The binder covers an exposed strand edge on YhbY, a ribosome assembly RNA-binding protein from Gammaproteobacteria, together with the flanking loops and one face of a helix. This surface offers backbone hydrogen-bonding groups, small hydrophobic side chains and several positive charges.

Target sequence: MALNAKQKKYLKGLGHTLSPVVTVADKGLTENVMLAIEEALDFHELIKVKVRQQRDARTDTYTEICDKTNAMLVNTIGMVLLIYRPSDKNKVELPGFKSL

Starting 65-residue minibinder: HYFSKEQFEALMDKAEDAALAEYPNAVAIYRYEIKDGLYSLTKLEFKDENGNELSPKYERPFEEQ

Co-folded model of the target and the binder:
Amino acid sequence: MALNAKQKKYLKGLGHTLSPVVTVADKGLTENVMLAIEEALDFHELIKVKVRQQRDARTDTYTEICDKTNAMLVNTIGMVLLIYRPSDKNKVELPGFKSL
Amino acid sequence: HYFSKEQFEALMDKAEDAALAEYPNAVAIYRYEIKDGLYSLTKLEFKDENGNELSPKYERPFEEQ
Repeated sequence: MALNAKQKKYLKGLGHTLSPVVTVADKGLTENVMLAIEEALDFHELIKVKVRQQRDARTDTYTEICDKTNAMLVNTIGMVLLIYRPSDKNKVELPGFKSL
Repeated sequence: HYFSKEQFEALMDKAEDAALAEYPNAVAIYRYEIKDGLYSLTKLEFKDENGNELSPKYERPFEEQ
């Protein structure tokens, strides 16, 4: 499922006050790292992950995170990835999105 | 203790810099709370690629006033 532009703008606004919950370095997407990201998405639904990698490598890491977690890409700013995945915690109420 | 967002993230960067100097593949995992626009660290873990806990040497301003 993809976010439309209005939804991304809304989530970017909510994400402005967030700080990263996970920081990864080169080749850091191990199973434990992915479990930490999964847990954070379940708890918060909207999280920041800081990827301390070279710019050329960061795009691949962002893609892998989203593919493996089924999280939706909201934004990237420098080394920080903002992602969203609705959970049964209902932490984020996204306009125009009905999670069932 | 509680910090501004800018101070909190600067402390995260500093801790990460120190940890990565000792363990280049370290992963940092944070839990924090926001109260009245201020940020407080509730948990910081550093782990290696296998999930083993690491104990890098870094300044611990999060525990000071």

The binder's first strand pairs with target Val21 and Thr23, while its first helix presents acidic side chains to target Lys50 and Arg52. Each trial modifies the reference, meaning the best design so far, and is compared with it. All structures and outcomes here are computed predictions, untested by experiment.

## Trial 1

The binder receives leucine in place of Lys5 and histidine in place of Glu16. Lys5 touches target Thr17 and hydrogen-bonds to the target backbone at Leu18. Glu16 hydrogen-bonds to target Thr23 and forms salt bridges with target Lys50 and Arg52.

Once both replacements are made, the binder is predicted to grip more loosely than the reference. Leu5 finds no steady partner, His16 touches Thr23 and hydrogen-bonds to Arg52 without salt bridges, and the pose shifts. Lost polar contacts at either position could be responsible.

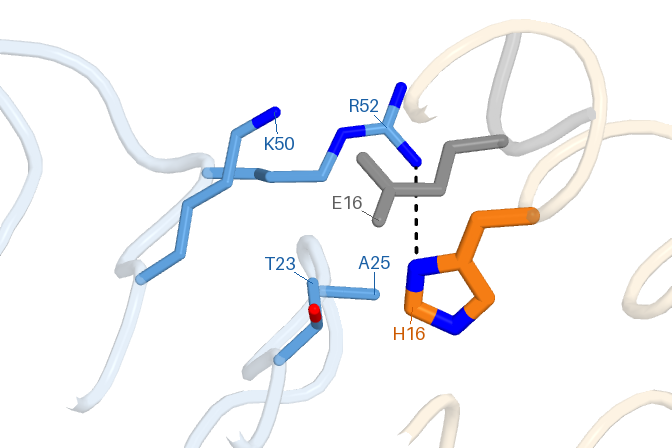
Histidine in place of Glu16 near target Thr23, Lys50 and Arg52, with the old side chain gray, the new one orange and target residues blue. Each close-up shows one of several predicted models, with close polar atoms joined by dashes; the text goes by what most predictions agree on, which may be fewer bonds.

## Trial 2

Glutamine goes in place of Asp17, which forms a salt bridge with target Arg52. The change hurts predicted binding severely. Gln17 only grazes Arg52, although binder Asp13 gains a salt bridge to it. The longer, neutral side chain seems poorly placed to keep a polar contact with the arginine.

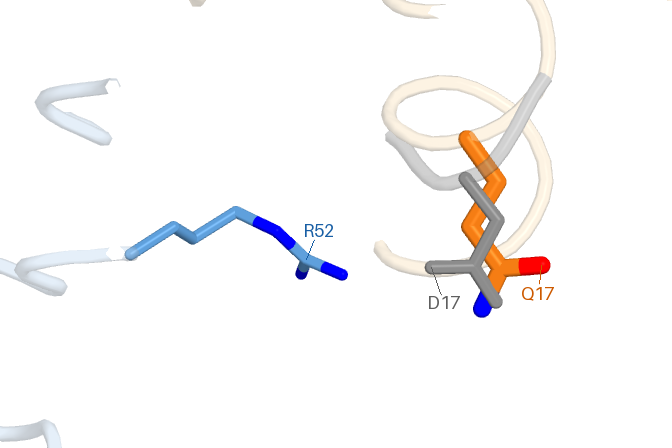
Glutamine in place of Asp17, with target Arg52.

## Trial 3

This trial puts leucine in place of Glu16, the partner of target Thr23, Lys50 and Arg52, and glutamate in place of Leu20, which rests against target Ala25 and Arg52.

The pair is predicted to weaken binding greatly. Glu20 forms a salt bridge with Arg52, but Leu16 offers only nonpolar contact, the pose shifts, and binder Lys5 disengages. An acid one helical turn away apparently cannot stand in for Glu16, though the two effects are not separated.

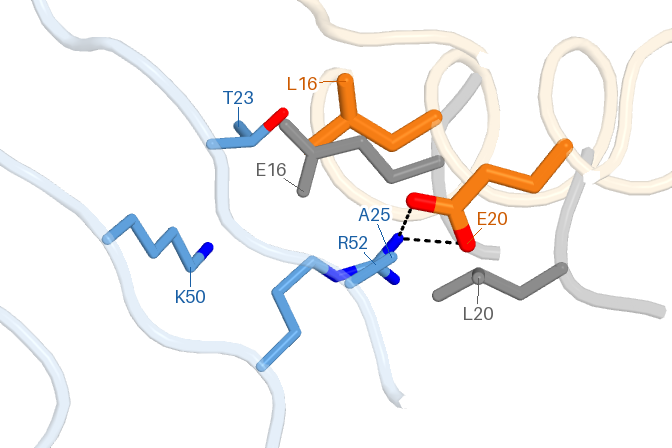
Leucine in place of Glu16 and glutamate in place of Leu20, with target Thr23, Ala25, Lys50 and Arg52.

## Trial 4

Glutamine goes in place of His1, which has no steady target contact, and leucine in place of Val27, a strand residue lying against target Val33.

The binder bearing both outperforms the reference in the predictions and becomes the new reference. Gln1 remains unengaged, Leu27 still meets Val33, and binder Glu49 gains a salt bridge with target Lys27 and a backbone hydrogen bond to target Asn32. Leucine's extra reach may suit the target helix, but neither replacement is tested alone.

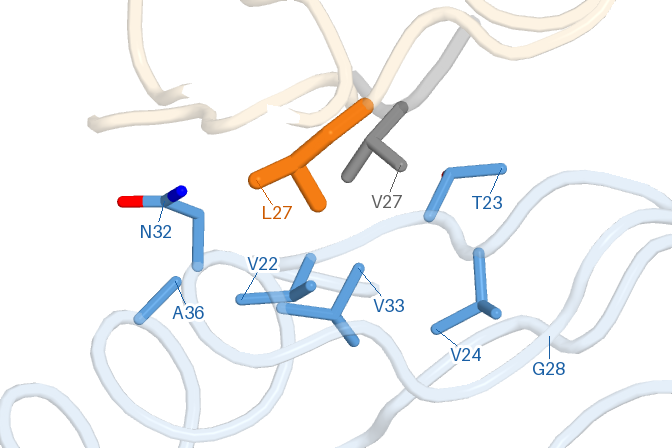
Leucine in place of Val27, with target residues including Asn32, Val33 and Ala36.

## Trial 5

Aspartate goes in place of Glu9, a helix residue that lies against target Ser19 and hydrogen-bonds to it. With this replacement, the binder is expected to hold the target more loosely than the reference does. Asp9 keeps the hydrogen bond but loses the packing, suggesting that side-chain length matters here.

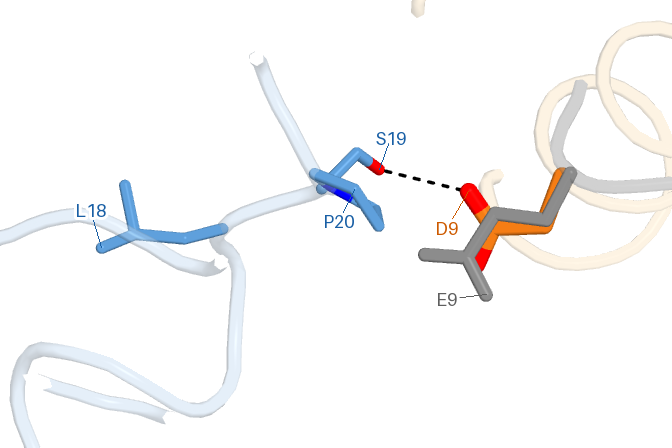
Aspartate in place of Glu9, with target Leu18, Ser19 and Pro20.

## Trial 6

Glutamine is tried in place of Ala28, whose backbone pairs with that of target Thr23. The change badly hurts modelled binding, and no reliable bound arrangement emerges. A larger side chain may crowd the paired strands.

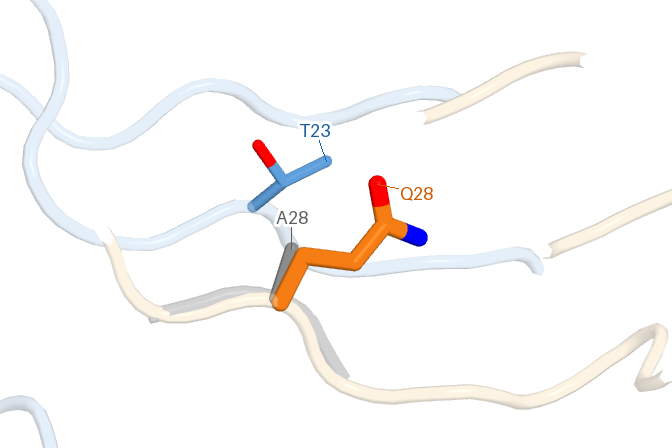
Glutamine in place of Ala28, with target Thr23.

## Trial 7

Lysine goes in place of Glu9, the hydrogen-bond partner of target Ser19. The calculations predict much weaker binding. Lys9 makes no lasting contact, binder Met12 leaves target Pro20, and binder Lys5 moves its hydrogen bond from target Leu18 to His16. Losing the Ser19 contact probably unsettles the helix along this loop.

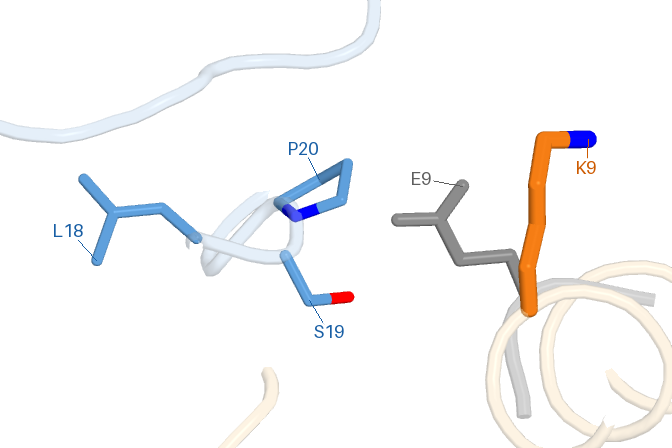
Lysine in place of Glu9, with target Leu18, Ser19 and Pro20.

## Trial 8

Leucine goes in place of Gly51, a loop residue that just brushes target Asn32. The binder bearing it falls far below the reference in predicted binding, and its position on the target is uncertain. So marginal a contact does not explain the loss; the loop may need a backbone shape that favors glycine.

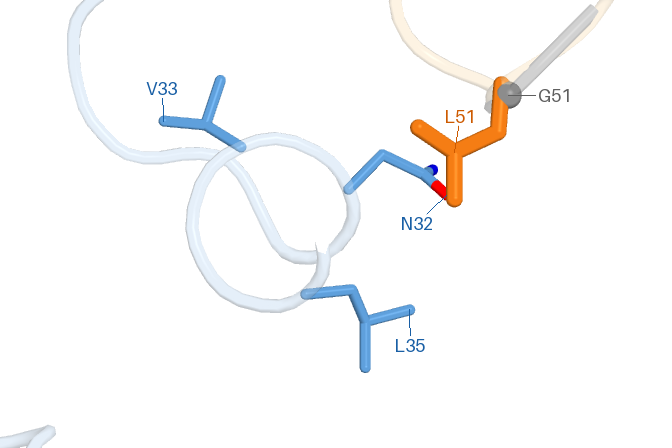
Leucine in place of Gly51, overlaid on the earlier design's pose, with target Asn32, Val33 and Leu35.

## Trial 9

Methionine is tried in place of Glu9, which engages target Ser19. Once it is introduced, the predicted grip is far looser, with no dependable model of the complex. Methionine has comparable length but no carboxylate, so the position appears to need both reach and a good hydrogen-bond acceptor.

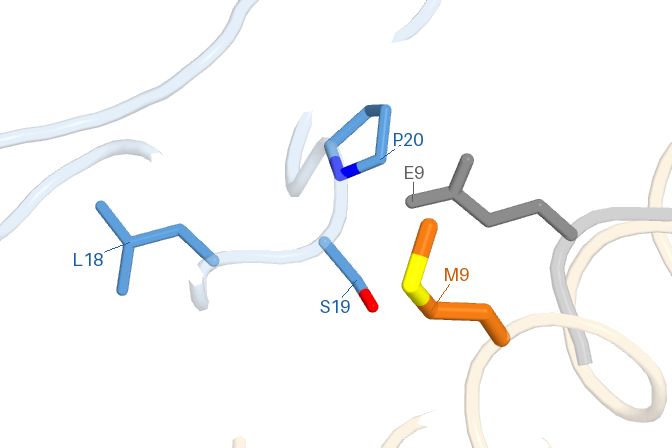
Methionine in place of Glu9, with target Leu18, Ser19 and Pro20.

## Trial 10

Leucine in place of Lys5 is now tested alone. The lysine contacts target Thr17 and Leu18 and lies near the like charge of target Lys48.

The change sharply hurts predicted binding and leaves the binder without a trustworthy placement. The hydrogen bond to the Leu18 backbone plausibly outweighs any charge repulsion. The contacts do not explain the milder loss in trial 1.

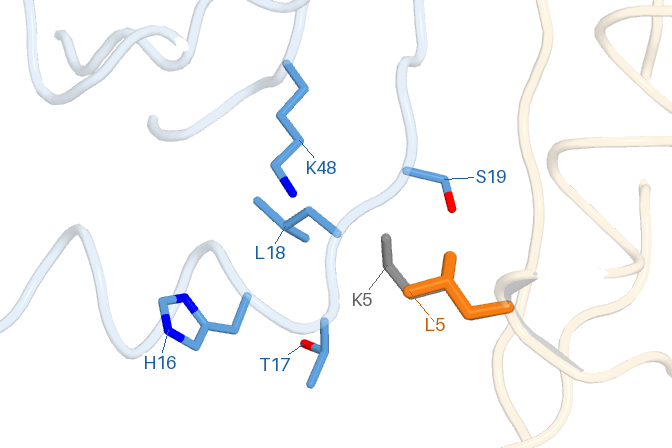
Leucine in place of Lys5, overlaid on the earlier design's pose, with target Thr17, Leu18 and Lys48.

## Trial 11

Proline goes in place of Glu53, a loop residue with no steady partner on the target. It is predicted to strengthen binding and is carried forward. Pro53 also stays unengaged, while target Asn32 gains contact with binder Leu27 and loses its hydrogen bond to binder Glu49. These shifts offer no clear explanation, though proline may stiffen the loop.

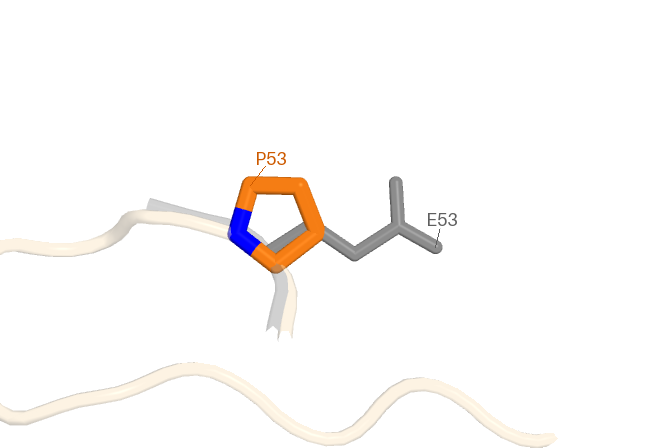
Proline in place of Glu53, with no target residue near enough to draw.

## Trial 12

Leucine goes in place of Ala26, which sits just before the first strand and lightly touches target Thr23 and Ala25. The resulting binder is predicted to outperform the reference and takes its place. Leu26 forms a backbone hydrogen bond with Ala25, so the side chain may act indirectly, positioning the main chain to extend the strand pairing.

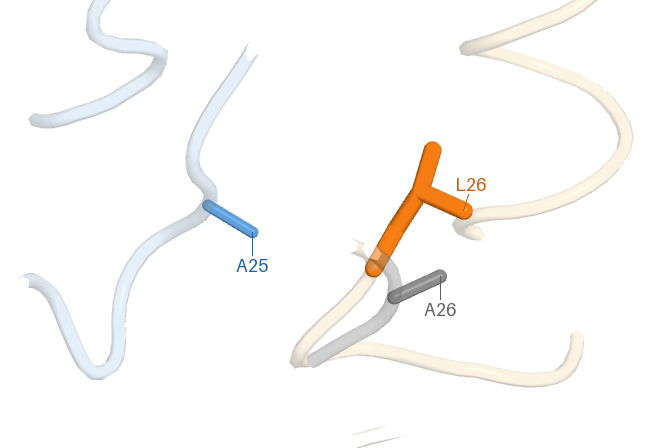
Leucine in place of Ala26, with target Ala25.

## Trial 13

Threonine goes in place of Lys5, which reaches target Thr17 and the Leu18 backbone. With this replacement, the binder is expected to grip more loosely. Thr5 merely skims target Ser19, and binder Tyr39 loses its packing against Thr17. Threonine is polar but probably too short to reach lysine's partners.

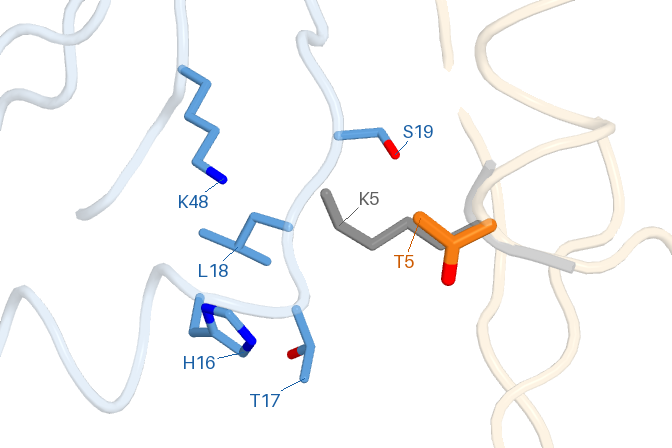
Threonine in place of Lys5, with target Thr17, Leu18, Ser19 and Lys48.

## Trial 14

The binder receives phenylalanine in place of Leu27, which nestles against target Asn32, Val33 and Ala36, and histidine in place of Ala28, the backbone partner of target Thr23.

The combination greatly hurts computed binding, and no convincing complex forms. Crowding by either ring is plausible, and the earlier glutamine result suggests that position 28 could account for the loss.

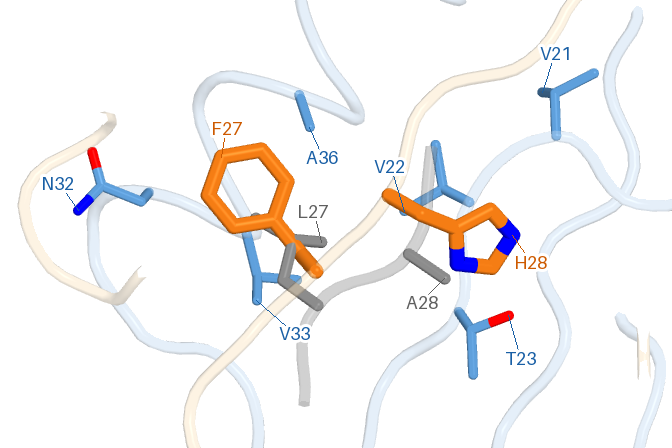
Phenylalanine in place of Leu27 and histidine in place of Ala28, with target Thr23, Asn32, Val33 and Ala36.

## Trial 15

Phenylalanine goes in place of Leu20, which leans on target Arg52, and glutamate in place of Leu27, which covers target Asn32, Val33 and Ala36.

The pair is predicted to weaken binding greatly. Phe20 retains the Arg52 contact. Glu27 hydrogen-bonds to target Thr30 and Asn32 but leaves Ala36, and binder Leu26 loses its backbone bond to target Ala25. A charge beside Val33 may be costly, although phenylalanine could also contribute.

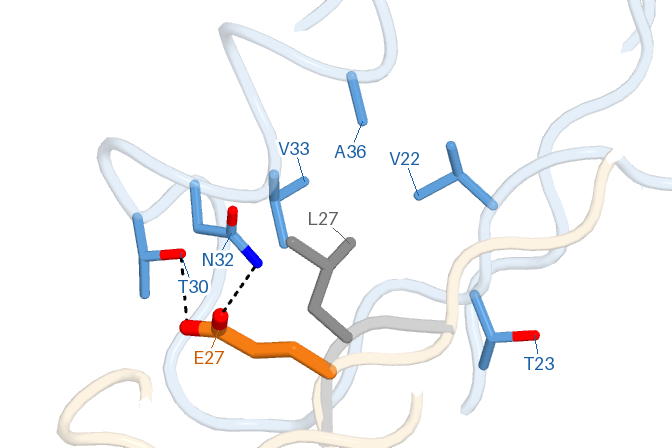
Glutamate in place of Leu27, with target Thr30, Asn32, Val33 and Ala36.

## Trial 16

Asparagine goes in place of Asp17, the salt-bridge partner of target Arg52, and aspartate in place of Pro24, which grazes target Ala25 and Asp26.

In the predictions this binder performs like the reference, which is retained. Asn17 hydrogen-bonds to Arg52, binder Asp13 gains a salt bridge to it, and Asp24 scarcely reaches target Lys27. Set beside trial 2, this suggests that a short polar side chain can suffice at position 17, unless Asp24 masks a loss.

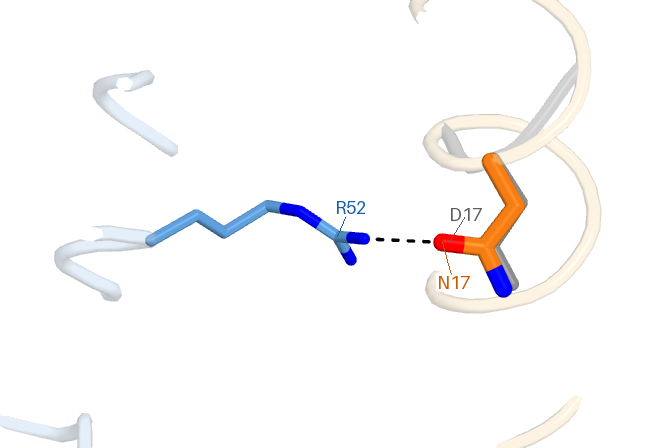
Asparagine in place of Asp17, with target Arg52.

## Trial 17

Glutamate goes in place of Tyr32, a strand residue that rests on target Ser19 and hydrogen-bonds to its backbone. Once this replacement is made, the modelled grip is far looser and the bound arrangement is unresolved. Glutamate probably cannot reproduce the ring's combination of packing surface and a well-placed hydrogen bond.

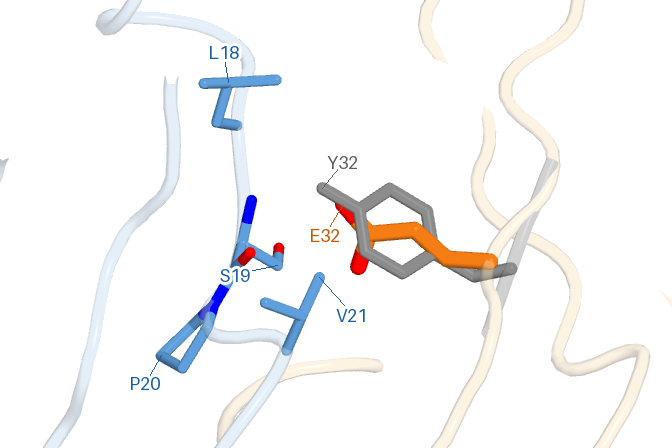
Glutamate in place of Tyr32, overlaid on the earlier design's pose, with target Leu18, Ser19, Pro20 and Val21.

## What the predictions favor

The best design comes from trial 12 and is predicted to bind far better than the start, with a confidently modelled interface. It carries glutamine in place of His1, leucine in place of both Ala26 and Val27, and proline in place of Glu53.

Final sequence: QYFSKEQFEALMDKAEDAALAEYPNLLAIYRYEIKDGLYSLTKLEFKDENGNPLSPKYERPFEEQ

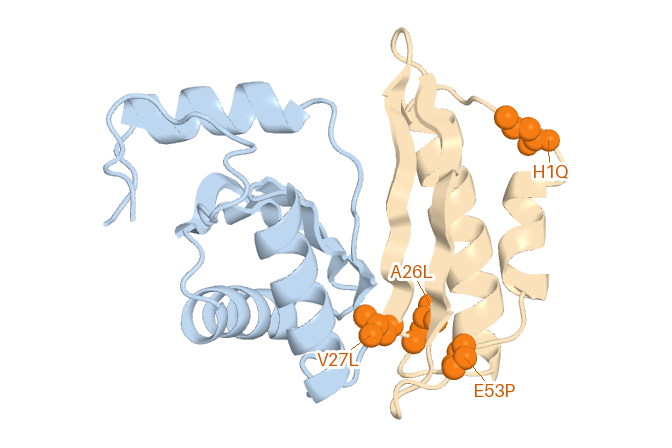
The final complex, with the target pale blue, the binder pale orange and side chains that differ from the start shown as orange spheres.

The predictions favor backbone pairing of binder Tyr30, Ala28 and Leu26 with target Val21, Thr23 and Ala25, with a small side chain at binder position 28 and an aliphatic one at 27 facing the target helix. Along the target loop from Thr17 to Ser19, they favor long side chains that both pack and hydrogen-bond: binder Lys5, Glu9 and Tyr32. Opposite target Lys50 and Arg52, they favor an acidic helix face, with Glu16 and a short polar residue at position 17. In the binder's outlying loop, Gly51 and Pro53 are preferred, perhaps for backbone shape.

The same predictions argue against shortening binder positions 5 and 9 or making them hydrophobic, reversing the charge at 9, enlarging 28 or 51, and exchanging the ring at 32 for an acid. Replacing Glu16, or putting a ring or a charge at 27, also looks unfavorable, although that evidence comes only from paired replacements.